# Nanobody mutations against a kinesin light chain

Target, kinesin light chain from leotiomyceta (possibly a single domain): MANLASTYWNQGRWDDAEKLEVQVLETRKTKLGSDHPDTLTSMHNLAFTLQSQARHVEAHTLMEKWFQSRQQVLGKQHPYTQSSFDTLNGWRAEYSCNGCIVS

Starting nanobody, numbered sequentially along the chain: EVQLVESGGGLVQPGGSLRLSCAASDYTSSILETGWYRQAPGKGREFVAAIFSSGSIYYADSVKGRFTISRDNSKNTVYLQMNSLRAEDTAVYYCAAFVYRGYFHYYWGQGTQVTVSS

Computed backbone of the complex, before any changes:
Amino acid sequence: MANLASTYWNQGRWDDAEKLEVQVLETRKTKLGSDHPDTLTSMHNLAFTLQSQARHVEAHTLMEKWFQSRQQVLGKQHPYTQSSFDTLNGWRAEYSCNGCIVS
Amino acid sequence: EVQLVESGGGLVQPGGSLRLSCAASDYTSSILETGWYRQAPGKGREFVAAIFSSGSIYYADSVKGRFTISRDNSKNTVYLQMNSLRAEDTAVYYCAAFVYRGYFHYYWGQGTQVTVSS
Repeated sequence: MANLASTYWNQGRWDDAEKLEVQVLETRKTKLGSDHPDTLTSMHNLAFTLQSQARHVEAHTLMEKWFQSRQQVLGKQHPYTQSSFDTLNGWRAEYSCNGCIVS
Repeated sequence: EVQLVESGGGLVQPGGSLRLSCAASDYTSSILETGWYRQAPGKGREFVAAIFSSGSIYYADSVKGRFTISRDNSKNTVYLQMNSLRAEDTAVYYCAAFVYRGYFHYYWGQGTQVTVSS
């Protein structure tokens, strides 16, 4: 299911990828827990799929949730992960740029 | 697919040292994060340490000051130097990597046993 979602994503079939990614994410939440690295990876992929569909607010909200969960795994006093922080900041800058559209 | 191969586990006395290795058999510059998790019998999988492509490094509080993570890019290998080992460090240690290859993937190694006992 995750491999098929990757194929759809690379073909630009965002709606098809989203359907599978939602199923994978919910299954992993149930079986592995919300903070498990595999679950967080599914959340990260779904956020990028939403971004590719120009659903920027939803994508940003999901990336913030992903970031918060990573923080919980690494401990309250640990610095944010570099990839999480760079991704979120990049989307904030891109989203806030003067009328820029991501697609 | 990225394959991760752990080595260096074993039996060691308290206060001793071990060095774990995680070699990526299909390494590319697309590995964003490599890290170590561990799982003791009857417990959940616990974060130990991670090193990012940027060079940023993070440790769990329980190992900070005793464990050191490092990377040798020429060998596509990440190391975990474990010093001042304690009985509570006994666990299966898993290497894990966060990878981008046209999609985001999280890969796990098979695990290597570390046992600290007198």

All structures here, and every gain, loss or absence of change, were computed rather than measured.

## Y106->A

The first candidate carried Y106->A in the binder's CDR3, and predicted affinity decreased sharply relative to the starting design, our initial baseline. The tyrosine had packed against P37 and T41 in a helical part of the target. With only a methyl group left there, no reliable binding pose emerged, suggesting that the ring provided important surface coverage.

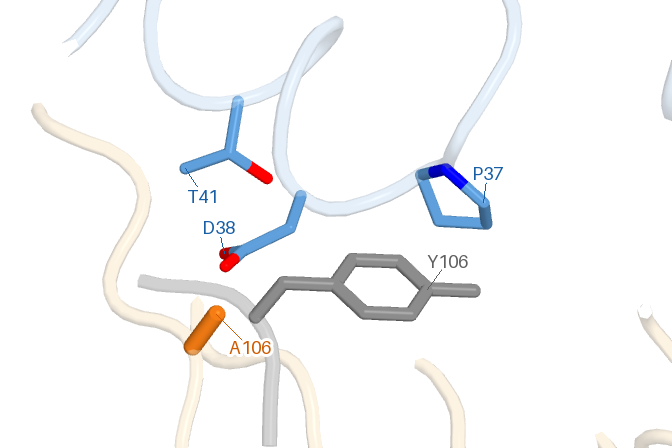
Y106->A beside target P37, D38 and T41, with the old side chain in gray, the new one in orange and target residues in blue. Here and below, any dashes link polar atoms that lie close in one sampled model; the description keeps to bonds found in a majority of the models.

## Y106->K

The mutation Y106->K was strongly disfavored by the calculation. Lysine is long, but also flexible and charged, and probably could not replace a flat ring against the target's P37 and T41. Again the complex could not be modelled with confidence.

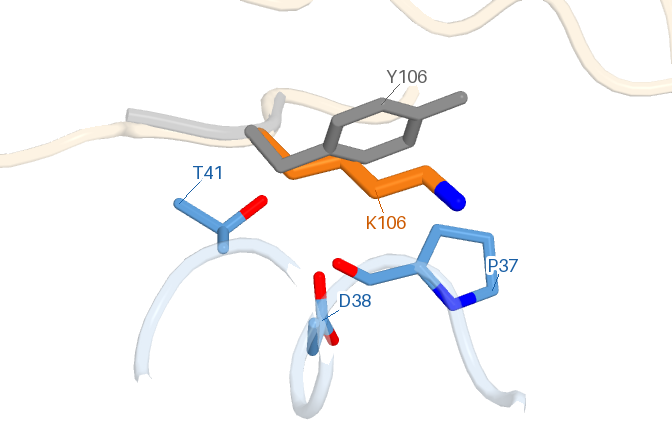
Y106->K laid onto the earlier design's pose, near target P37, D38 and T41.

## S56->H/Y106->S

Combining S56->H in CDR2 with Y106->S gave a far lower predicted affinity. Binder S56 had made no consistent contact, whereas the small, polar serine at 106 removed the ring covering target P37 and T41. No dependable pose was found. The earlier results make position 106 the likelier cause, although the histidine's effect was not separated.

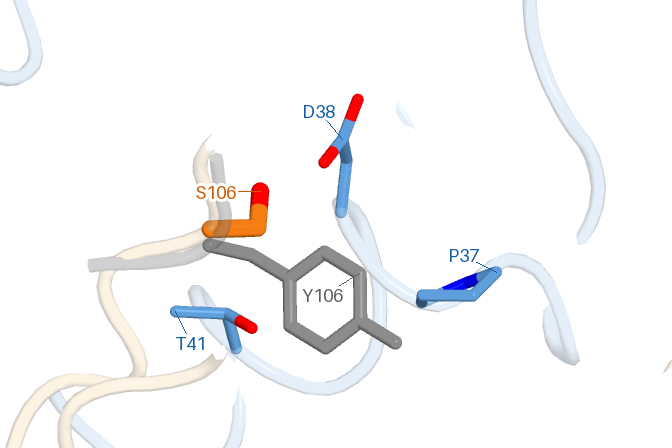
Y106->S laid onto the earlier design's pose, near target P37, D38 and T41.

## Y103->M/F104->Y

The CDR3 pair Y103->M/F104->Y was predicted to be very damaging. Binder Y103 had packed against the target's A5, S6, W9, E21 and N45 and hydrogen-bonded to E21. Its neighbor F104 had rested on target H44, N45 and F48, with a backbone hydrogen bond to N45.

Methionine lacks both ring and hydroxyl, while tyrosine at 104 adds a polar group that needs room and a partner. Either could explain why the candidate had no convincing pose.

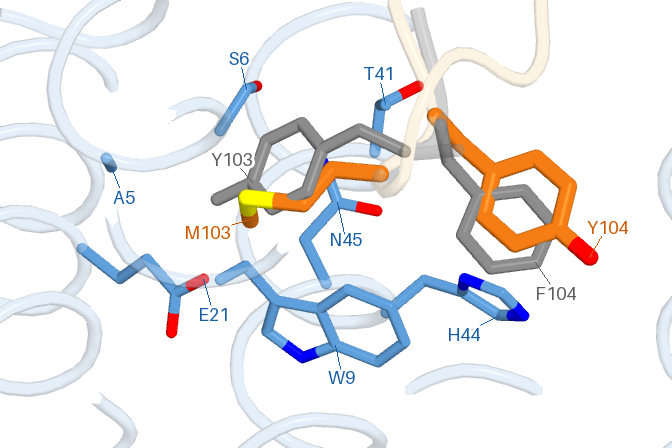
Y103->M/F104->Y among target residues including W9, E21, H44 and N45.

## F52->L/Y59->F

With F52->L/Y59->F, both in CDR2, the candidate was far inferior by the score. Binder F52 had lain against target T81, while Y59 had no persistent contact. Leucine stays hydrophobic but offers less flat surface, which may explain the uncertain placement of the binder. An indirect effect of losing the hydroxyl at 59 remains possible.

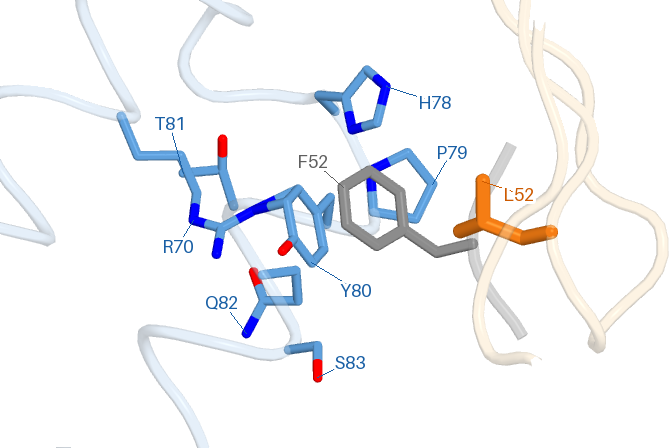
F52->L with the target's R70 and the stretch from H78 to S83.

## I57->T/F98->Y

For I57->T in CDR2 together with F98->Y in CDR3, predicted affinity increased. Binder position 57 made no lasting contact before or after. At 98, phenylalanine had packed against target T41, H44 and W66. Tyrosine kept T41 and H44, exchanged W66 for Y80 and added a hydrogen bond to H44.

A ring that both packs and hydrogen-bonds plausibly suits a histidine neighbor, though neither mutation was tested alone. Both were carried forward as the new baseline.

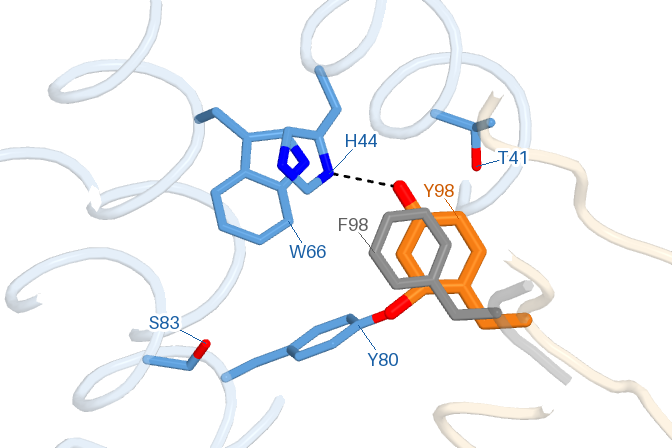
F98->Y with target T41, H44, W66, Y80 and S83.

## S54->N

The CDR2 mutation S54->N was predicted to be tolerated, with essentially no change. Serine had only grazed target P79, and asparagine found no regular partner. Exchanging small polar residues at the margin of the interface apparently mattered little, and the baseline kept serine.

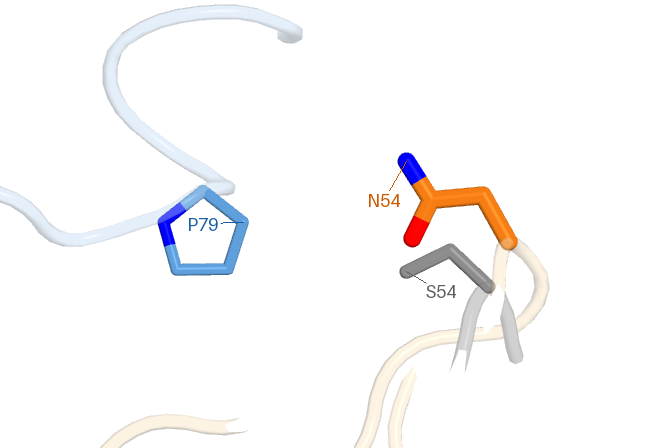
S54->N near target P79.

## Y58->P/G102->R

Predicted affinity fell steeply with Y58->P in CDR2 and G102->R in CDR3. Binder Y58 had packed on target H78 and P79, and the backbone of G102 had hydrogen-bonded to target N10. Proline removes the aromatic surface and constrains the backbone, while arginine adds bulk where there had been no side chain. No trustworthy pose remained to tell these effects apart.

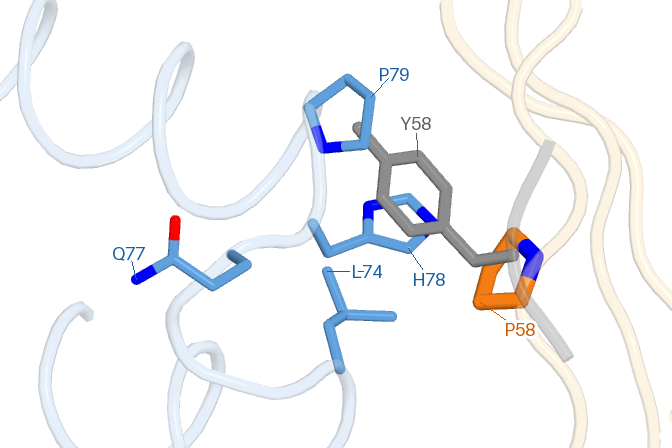
Y58->P with target L74, Q77, H78 and P79.

## E33->F

The calculation heavily disfavored E33->F in CDR1. The binder's glutamate had formed a salt bridge with target R70. Phenylalanine cannot balance that positive charge and is bulkier as well. The absence of a credible pose suggests that the charge pair helped anchor the nanobody.

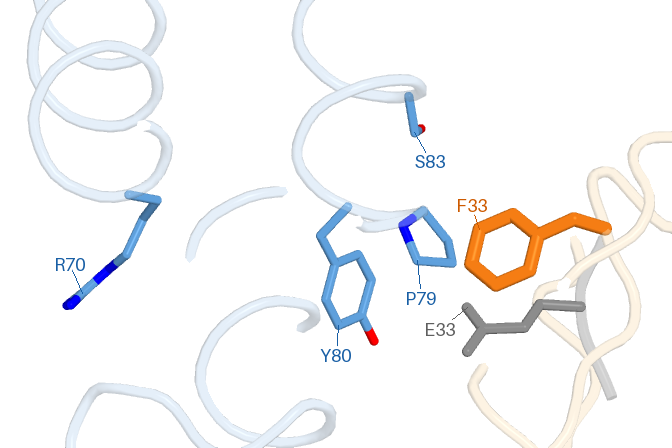
E33->F with target R70, P79, Y80 and S83.

## F52->N/Y103->Q

The candidate with F52->N/Y103->Q had a much lower predicted affinity. In this baseline, binder F52 packed against target H78, P79 and Y80, but asparagine merely brushed P79. Glutamine at 103 kept a hydrogen bond to target E21, added one to S6 and still packed on W9 and N45, yet lost the packing on A5, S6 and E21.

Elsewhere, binder E33 lost its salt bridge to target R70, and binder F104 stopped packing on target N45. Replacing two rings with amides seems to have loosened the wider interface.

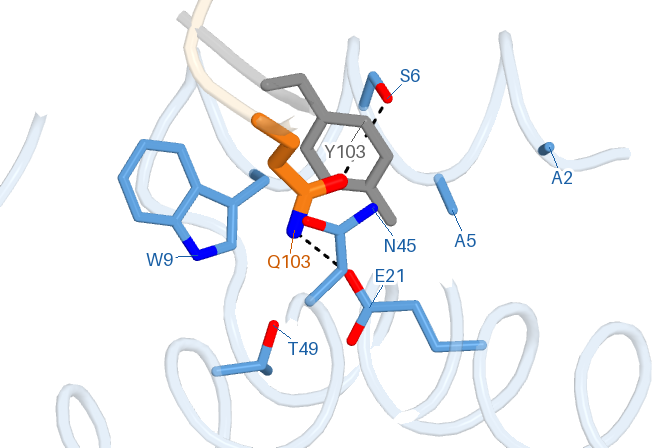
Y103->Q among target residues including A5, S6, W9, E21 and N45.

## Y103->E

On its own, Y103->E was predicted to be severely damaging, and no well-defined pose was obtained. It removed the ring that lay against target W9 and its neighbors. It also put a negative charge where the tyrosine had hydrogen-bonded to target E21, so repulsion may have compounded the lost packing.

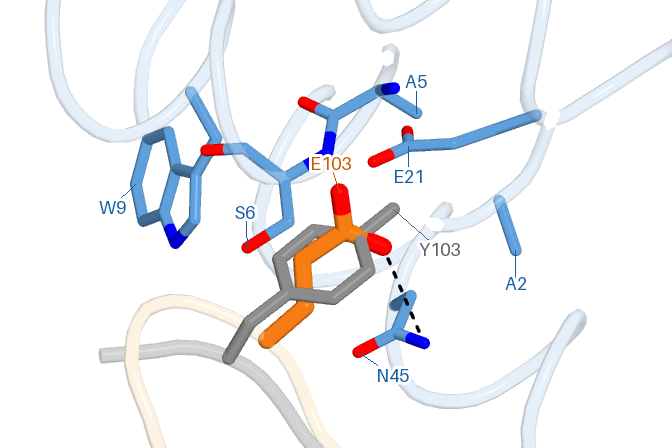
Y103->E with target A2, A5, S6, W9, E21 and N45.

## Y103->S

Y103->S likewise caused a large decrease in predicted affinity and left the binding pose unresolved. Serine retains a hydroxyl, but is probably too short to reach target E21 or fill the space beside W9. Because serine is neutral, charge repulsion alone cannot account for this position's sensitivity, and loss of the ring is the more general explanation.

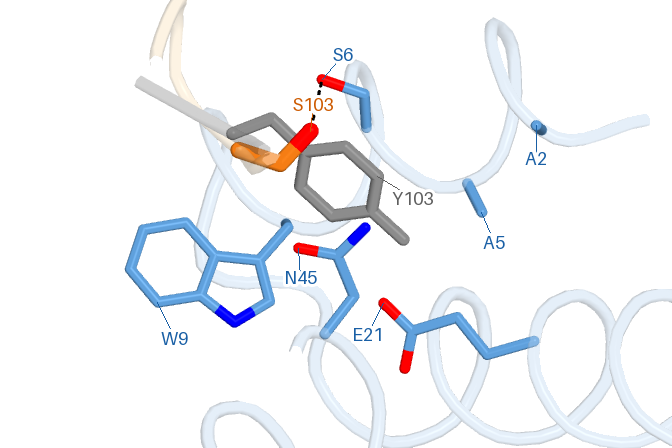
Y103->S with target A2, A5, S6, W9, E21 and N45.

## Y58->R/Y103->S

Pairing Y58->R with Y103->S was far inferior to the baseline by the score. The binder gave up one ring against target H78 and P79 and another against W9, and could not be placed reliably. Since Y103->S alone had produced a similar result, this candidate revealed little about arginine at 58.

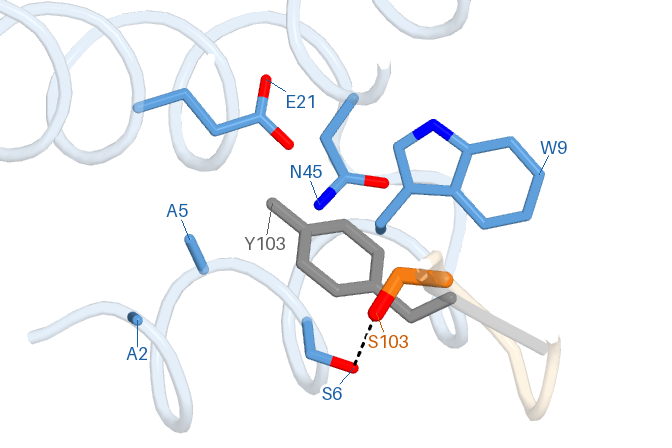
Y103->S among target residues including S6, W9, E21 and N45.

## L32->Y/Y98->L

Predicted affinity was far lower for L32->Y in CDR1 combined with Y98->L in CDR3. Binder L32 had made only glancing contact with target Y80, while Y98 had packed on T41, H44 and Y80. Leucine at 98 lacks the ring and cannot make the side-chain hydrogen bond to target H44, and the larger residue at 32 might have caused crowding. Without a secure pose, neither explanation could be singled out.

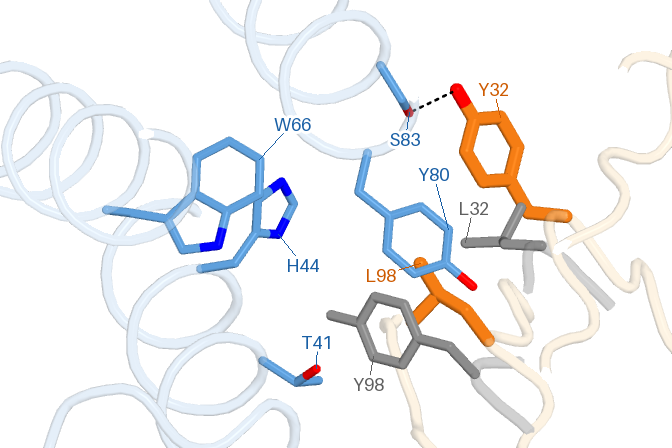
L32->Y/Y98->L with target T41, H44, W66, Y80 and S83.

## Y106->W

The mutation Y106->W was favored by the calculation. In the baseline, tyrosine packed against target P37, and tryptophan did the same. The pose shifted, however, and binder F52 gained packing on target L74 while losing Y80.

Proline stacks well against aromatic faces, so the broader indole may have covered it better, consistent with the poor results for alanine, lysine and serine. The contacts alone do not establish whether this or the shift produced the gain. W106 joined T57 and Y98 in the baseline.

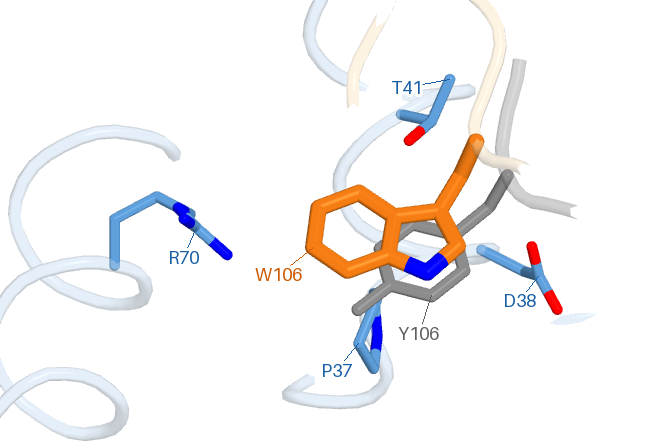
Y106->W with target P37, D38, T41 and R70.

## G102->A/Y103->Q

The adjacent mutations G102->A/Y103->Q lowered predicted affinity greatly. Alanine lost the glycine's backbone hydrogen bond to target N10 and only skimmed W9 and N10. Glutamine hydrogen-bonded to target E21 and to S6, including its backbone, and packed on S6, W9 and N45, but no longer on A5 or E21. Binder W106 also gained a hydrogen bond to target T41.

The new hydrogen bonds apparently did not compensate for losing the ring, the glycine or both.

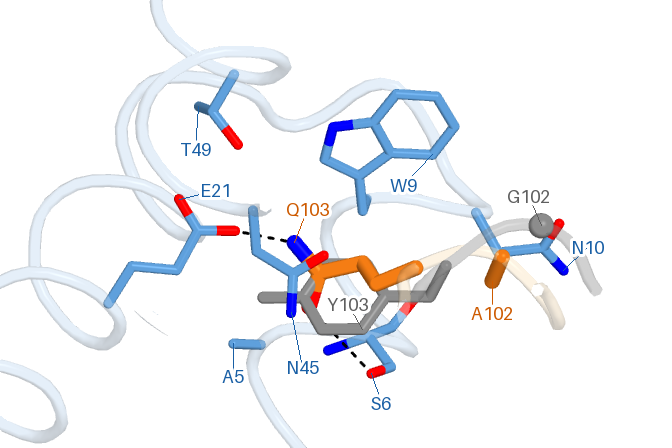
G102->A/Y103->Q among target residues including S6, W9, N10, E21 and N45.

## L32->D/S54->R

L32->D/S54->R was predicted to be highly damaging. In the shifted baseline pose, binder L32 packed against Y95 in a target loop, whereas aspartate hydrogen-bonded to target S83 instead. Binder S54 had lightly touched target E94, but arginine packed on Q82 and formed no salt bridge with that glutamate. Losing a hydrophobic contact while adding two charges without salt bridges may have been costly, though their separate effects are unknown.

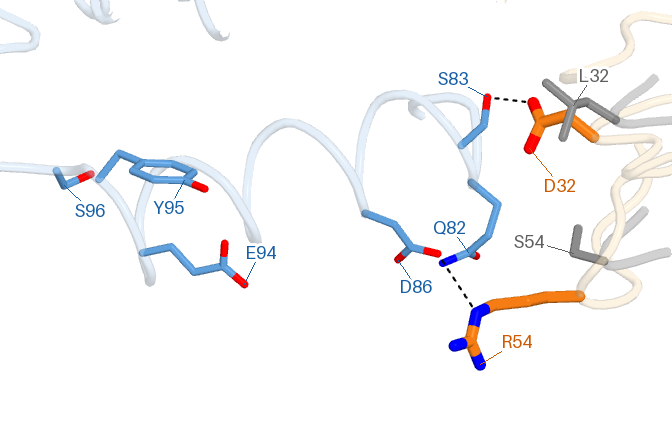
L32->D/S54->R among target residues including Q82, S83, E94 and Y95.

## Y100->R

With Y100->R in CDR3, predicted affinity stayed about the same. Tyrosine had scarcely touched target W9, and arginine packed against target F48 instead. This ring apparently contributed little, and the replacement contact brought no clear advantage. The baseline retained tyrosine.

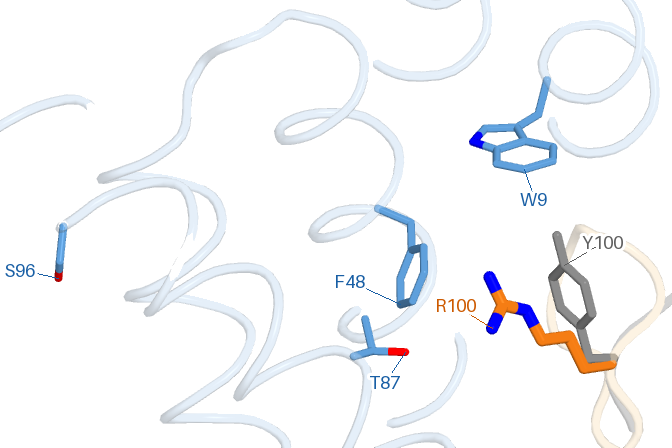
Y100->R with target W9, F48, T87 and S96.

## The resulting design

The best design carried I57->T/F98->Y/Y106->W. Its predicted affinity was far higher than that of the starting nanobody, and its interface was modelled with moderate confidence.

Final sequence: EVQLVESGGGLVQPGGSLRLSCAASDYTSSILETGWYRQAPGKGREFVAAIFSSGSTYYADSVKGRFTISRDNSKNTVYLQMNSLRAEDTAVYYCAAYVYRGYFHWYWGQGTQVTVSS

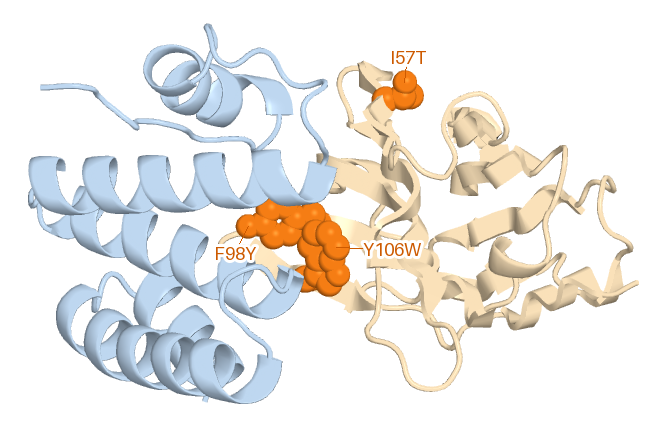
The whole final complex, with the target in pale blue, the binder in pale orange and side chains that differ from the start as orange spheres.

## What this target wants from a binder

The predictions favored an aromatic CDR3 lying against the target's helices. Binder position 103 called for tyrosine, packing around target W9 and hydrogen-bonding to E21. Position 106 needed a broad ring on target P37, with tryptophan preferred to tyrosine. The best design also placed Y98 against target H44 with a hydrogen bond, F104 against H44, N45 and F48, and the G102 backbone against N10, although these three positions were only changed in combinations.

Outside CDR3, the calculations favored an acidic residue at binder 33 opposite target R70. Hydrophobic side chains supplied the surrounding contacts: binder L32 and F52 met target Y95, binder F47, F52 and Y58 met target L74, and binder Y37 and W108 met target P37. The framework residues 37, 47 and 108 were never varied.

Binder positions 54 and 100 tolerated asparagine and arginine, respectively, without predicted benefit. The changes to avoid, by these predictions, were removing the salt bridge and replacing well-packed rings with small, flexible or charged side chains, even when the replacement offered extra hydrogen bonds.